The target was a minor capsid protein from Bacillaceae, or possibly one domain of it.

Target sequence: MFRVKVDLGDIQGKVSKAVGFGQFALDEQVLKDSNFYIPKNEGTLEESGVIHSQPLRGKGEVVWNTPYARRLYYNPQYDFSKDKNPEARGLWFEHAKSQHLKEWLEVADDATKKGL

Starting minibinder: MSEEVKKIFREANKEFFKKNLGNEEEKKEYKKELKKKKNKGRKSKEGAIKWRWAGSKKKEEYVVKKIKKKLKKLS

Predicted structure:
Amino acid sequence: MFRVKVDLGDIQGKVSKAVGFGQFALDEQVLKDSNFYIPKNEGTLEESGVIHSQPLRGKGEVVWNTPYARRLYYNPQYDFSKDKNPEARGLWFEHAKSQHLKEWLEVADDATKKGL
Amino acid sequence: MSEEVKKIFREANKEFFKKNLGNEEEKKEYKKELKKKKNKGRKSKEGAIKWRWAGSKKKEEYVVKKIKKKLKKLS
Repeated sequence: MFRVKVDLGDIQGKVSKAVGFGQFALDEQVLKDSNFYIPKNEGTLEESGVIHSQPLRGKGEVVWNTPYARRLYYNPQYDFSKDKNPEARGLWFEHAKSQHLKEWLEVADDATKKGL
Repeated sequence: MSEEVKKIFREANKEFFKKNLGNEEEKKEYKKELKKKKNKGRKSKEGAIKWRWAGSKKKEEYVVKKIKKKLKKLS
């Protein structure tokens, strides 16, 4: 009875490693796909996502940090320039999720398998 | 770790991500900001936007719980 628990006693360690790999891959993919739809002139908003989210990679969050990020996000009716990014729009995370959720789950699963 | 355990883990992991990958934390924060703006005007702290899904610790606990429950049925 206790021998079965000992044989599987490192489940926590293996799960932690695999979860970490999956989370790490997921967070990076979410950032990349969200930035595909992000408003872009000089690239400051996109770069803020890279700079502020990379240290958080694997922790289950993504951040864009400029004085105007929130305003641009929640006002999709704005006339966003398409000169640098033909896909530029507000709600860029939610839009990316609507287009890429299946891919995101697969990316996380594939990385989780490598961590096992 | 056996192939059966790996399969259980993968399904639990996918279930957790599907349920928790979203804008719940941001939606709550945004609703609070809208109430504050209606009452007092806009604050300068509204620059950043952030999206969260459950941290890796909660996911580990969920997945481990599912694995243990399934293995208990097999013994």

All structures and binding outcomes here were predicted by computer, not measured.

The first step, I49V in a binder strand, left predicted binding about the same. Valine kept the backbone hydrogen bond to target W64 and the contacts with W64, A69, R70 and Y73, losing only Y74. This largely aromatic patch apparently accepted either branched side chain. The starting design remained the current lead.

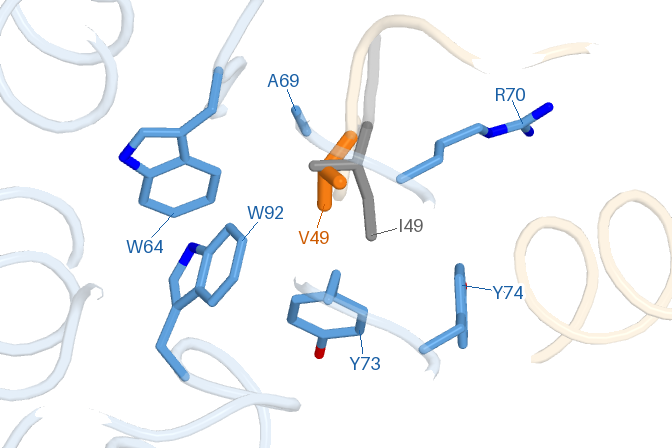
I49V (old side chain gray, new orange) beside target W64, A69, R70, Y73, Y74 and W92 (blue). Here and below, any dashes link polar atoms that lie close in one sampled model; the text follows the consensus of the predictions, so the two can differ.

R10L/V64I also made little difference to the calculation and was dropped. Leucine gave up a salt bridge to target D109 but removed a positive charge near target K113, effects that may have canceled. Isoleucine met target Q12 and V15 just as valine had.

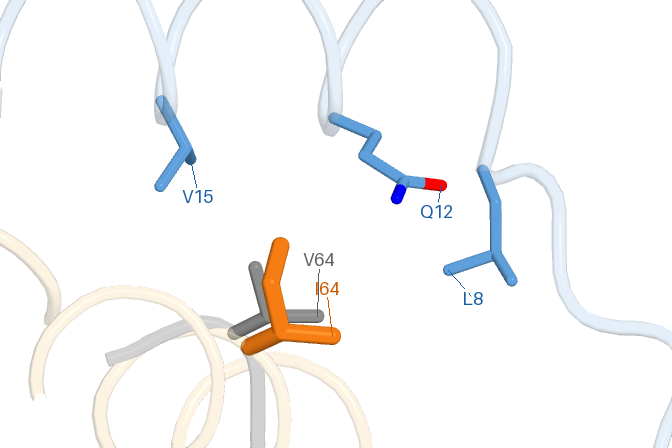
V64I with target L8, Q12 and V15.

S56P/K59T, in the binder's third helix, was favored by the calculation and became the current lead. Serine had only grazed target V19, whereas proline rested against target K59. The binder's new T59 kept the lysine's contact with target V19. Proline can steady the start of a helix, and threonine offers a compact, uncharged neighbor to valine, but neither substitution was tested alone.

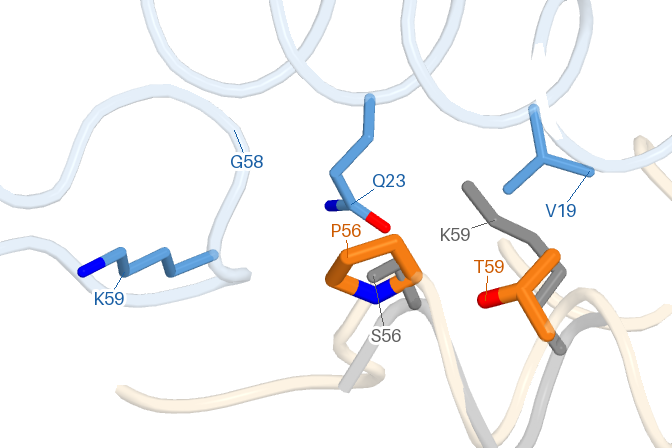
S56P and K59T with target V19, Q23, G58 and K59.

G22E/A54L gave a predicted loss and was discarded. The binder's G22 had lain at the fringe of target F93 and K97; glutamate instead leaned on L101, bringing a charge to a nonpolar side chain. L54 added only a glancing contact with target Q23. The loop may have needed glycine's flexibility, although either substitution could have been responsible.

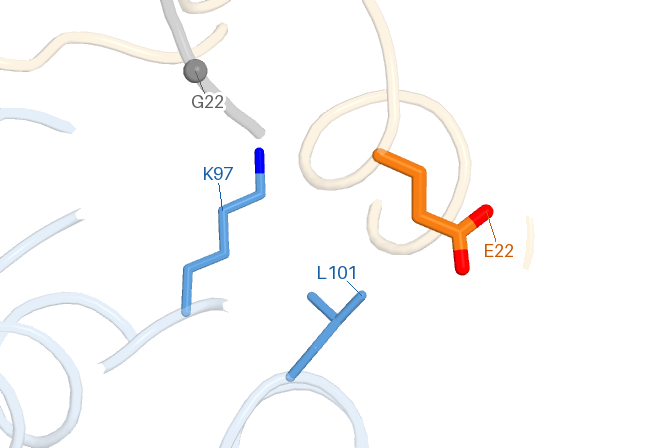
G22E with target K97 and L101, the old binder overlaid on the new pose.

E4L/L34Y was more likely to bind, by the model, and was carried forward. Neither position, in the binder's first and second helices respectively, touched the target consistently before or after, so direct contacts did not explain the gain.

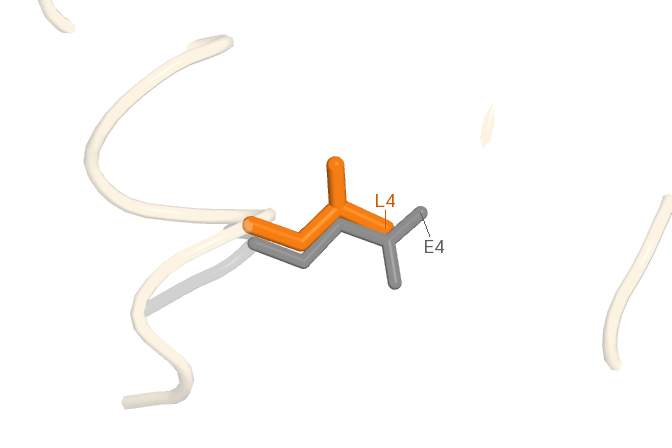
E4L, with no target residue near enough to draw.

The next step, R42Q/W51R, came out level with the current lead and was not kept. Loop position 42 stayed clear of the target. In the strand, arginine preserved tryptophan's backbone bond to target V62, its hydrogen bond to Y73 and its contacts with Y73 and F93, though not E94. Its long chain and flat tip may have stood in for the ring.

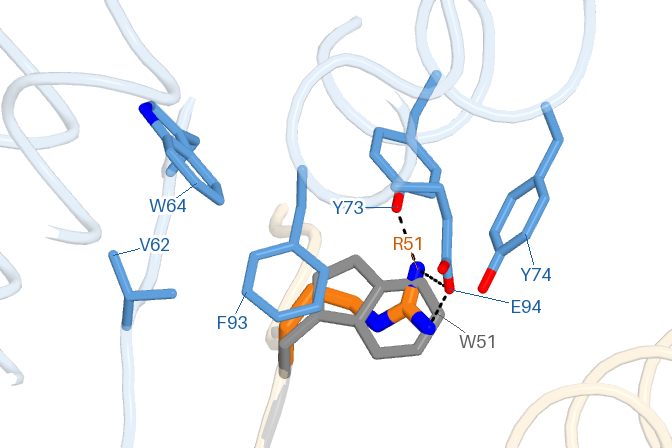
W51R with target V62, W64, Y73, Y74, F93 and E94.

F9L/G47S was superior by the score and became the current lead. In the first helix, leucine retained target V15, A18 and L116 but no longer reached V19 or T112. In the loop before the strand, serine kept glycine's backbone bond to target R70, lost the one to A69, and gained a hydrogen bond to the P67 backbone while nestling against P67 and R70. A small polar side chain plausibly suited this loop, though the gain belonged to the pair.

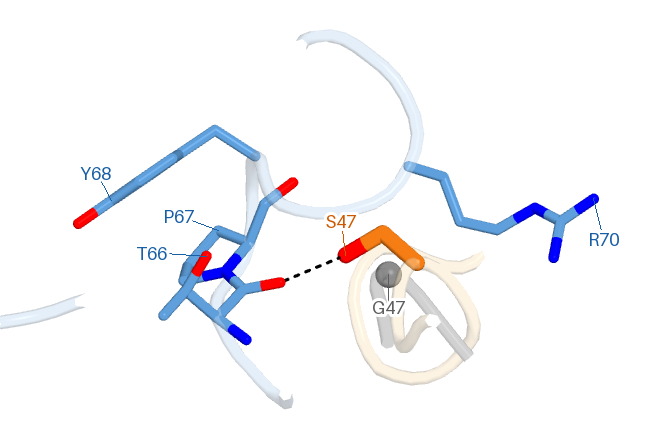
G47S with target T66, P67, Y68 and R70.

E46H brought neither a predicted gain nor a loss, and was set aside. The loop glutamate had scarcely reached target R70, and histidine lay against P67 instead, suggesting that little depended on either contact.

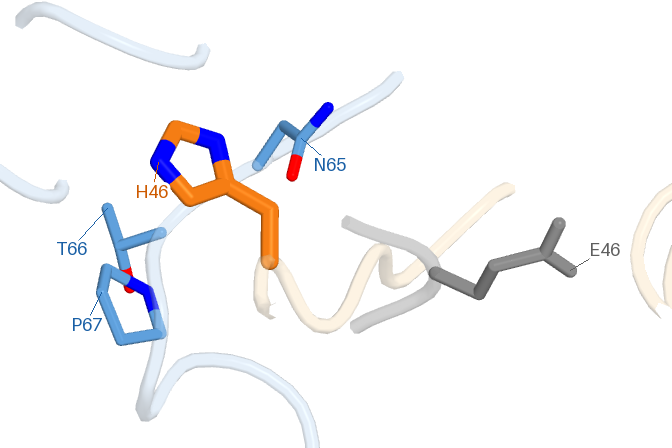
E46H with target N65, T66 and P67, the old binder superimposed on the new pose.

With R52K/K68E, the prediction held steady and the current lead stayed. Lysine reproduced the strand arginine's salt bridge to target E61, so either positive side chain seemed adequate. In the third helix, E68 largely withdrew from target L8, which K68 had touched, at no evident cost.

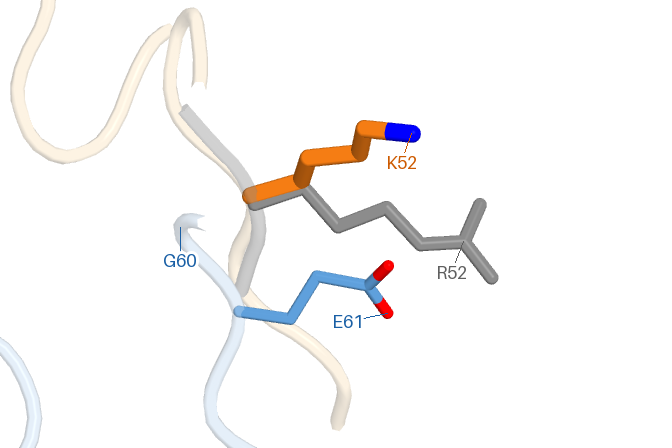
R52K with target G60 and E61.

The calculation was indifferent to F17I/E60D, which was not adopted. In the first helix, F17 had spanned target G22, Q23, L26 and A108; isoleucine kept L26 and picked up L105, still offering a nonpolar surface to the leucines. In the third helix, D60 exchanged contact with target V15 for V19 and formed a hydrogen bond to S16.

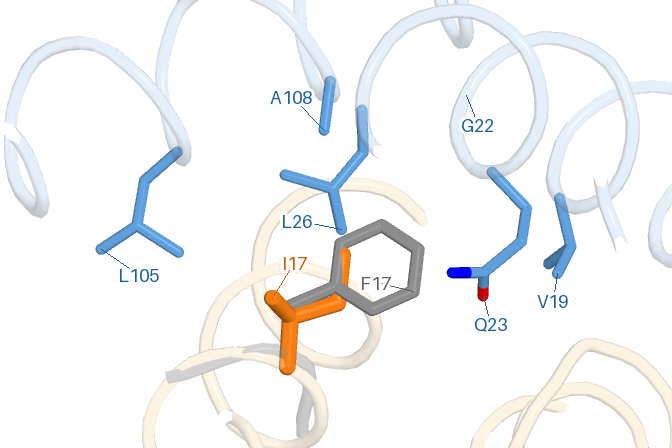
F17I with target V19, G22, Q23, L26, L105 and A108.

F17D/K18T produced a large predicted loss and was rejected. The model could no longer place the binder reliably, so new contacts could not be read. Aspartate replaced the ring beside target L26 and A108 with a charge, and threonine shortened the side chain that had lain along target L105. Since isoleucine had been tolerated at 17, losing hydrophobic character there was a likely cause, but K18T may have contributed.

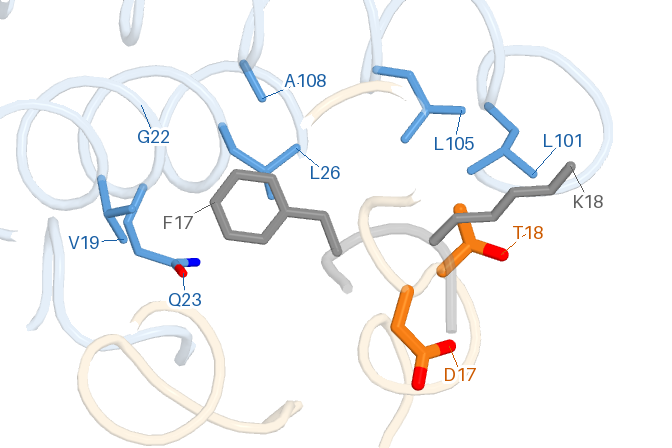
F17D and K18T with target V19, G22, Q23, L26, L101, L105 and A108.

Y30H/K50E was on a par with the current lead by the score, and went no further. In the second helix, Y30 had touched target R70, while histidine hydrogen-bonded to Y74. In the strand, E50 kept lysine's contact with target V63 but put a negative charge near E61. The new bond may have offset that repulsion, or both may have mattered little.

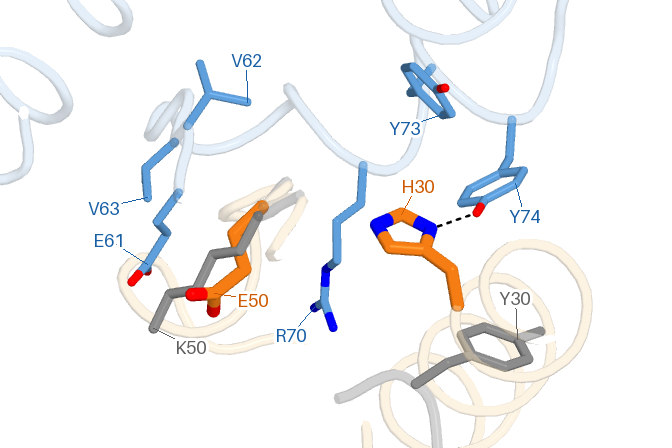
K50E and Y30H with target E61, V62, V63, R70, Y73 and Y74.

I49V, now tried on the current lead, was again neutral in the calculation, and isoleucine stayed. As before, valine held the backbone bond to target W64 and lost only the Y74 contact, so the extra methyl group appeared dispensable.

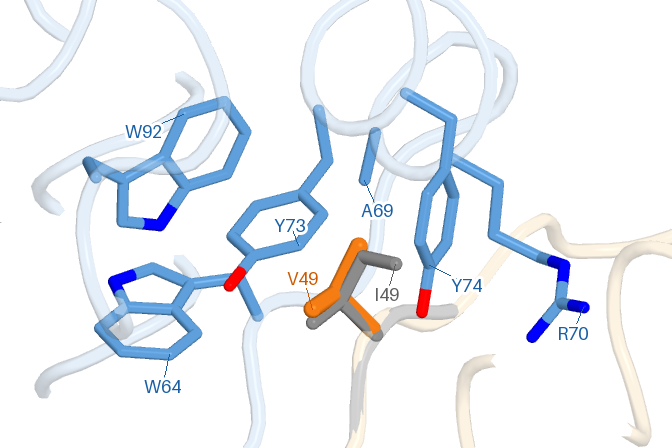
I49V with target W64, A69, R70, Y73, Y74 and W92.

V63M was strongly disfavored by the calculation and was discarded. Both residues met target V15 from the third helix, but other contacts shifted: binder R10, F17 and E60 lost target L116, G22 and V15 respectively, while binder A54 and T59 gained hydrogen bonds to target Q23. The longer methionine may have crowded a snug site and displaced the surrounding helices.

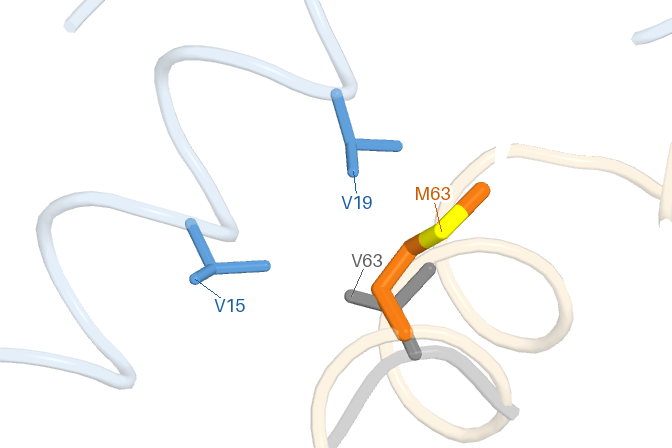
V63M with target V15 and V19.

E26Q yielded a predicted gain and became the current lead. Neither glutamate nor glutamine made a lasting target contact from this second-helix position. Elsewhere, the binder's G22 backbone gained a hydrogen bond to target K97, and binder Y34 settled against target Y74. Removing the charge may have helped indirectly, by letting this region sit differently.

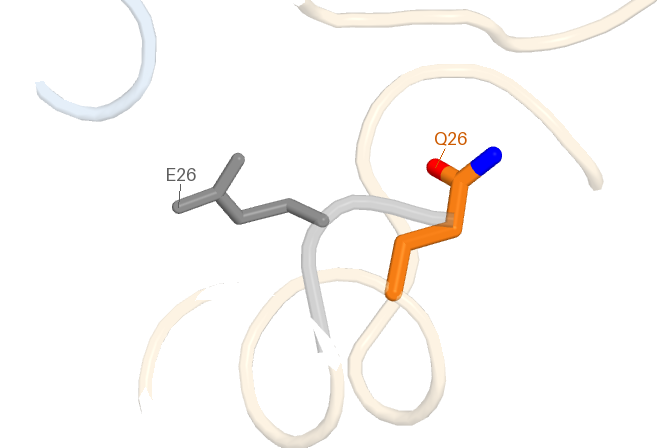
E26Q, with the old binder overlaid on the new pose and no target residue near enough to draw.

L9F/I67V left the design about as likely to bind, by the model, and was not kept. Phenylalanine regained target V19 and T112, while shortening residue 67 removed its faint contacts with target I11 and V15. Position 9 seemed to accept either hydrophobic residue, which hinted, without proving it, that G47S had driven their earlier joint gain.

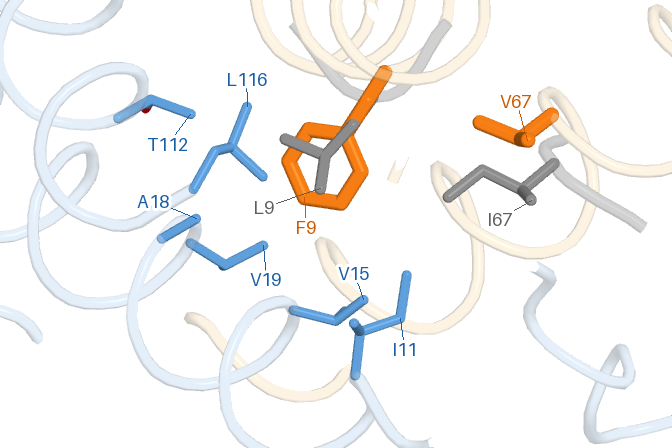
L9F and I67V with target I11, V15, A18, V19, T112 and L116.

The best design overall carried E4L/F9L/E26Q/L34Y/G47S/S56P/K59T. It was far superior to the start by the score, with a confidently modelled interface.

Final minibinder: MSELVKKILREANKEFFKKNLGNEEQKKEYKKEYKKKKNKGRKSKESAIKWRWAGPKKTEEYVVKKIKKKLKKLS

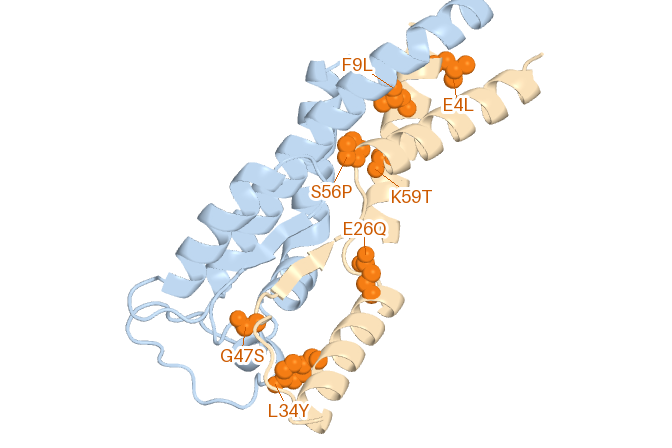
The final complex, with the target pale blue, the binder pale orange and side chains that differ from the start as orange spheres.

The predictions favored a binder that combined strand pairing with hydrophobic helix contacts. Binder residues 49, 51 and 53 formed backbone bonds to target W64, V62 and G60. Isoleucine or valine served at 49, tryptophan or arginine at 51, and a positive residue at 52 faced target E61. W53, never varied, covered target V30 and F93.

On the target's helices, the predictions favored leucine or phenylalanine at binder position 9, a hydrophobic residue at 17 against target L26, and compact valine at 63 against target V15. Around this core, they favored neutral Q26 and, as pairs, P56/T59, L4/Y34 and L9/S47. The substitutions to avoid, by the model, were above all V63M and F17D/K18T, and to a lesser degree G22E/A54L.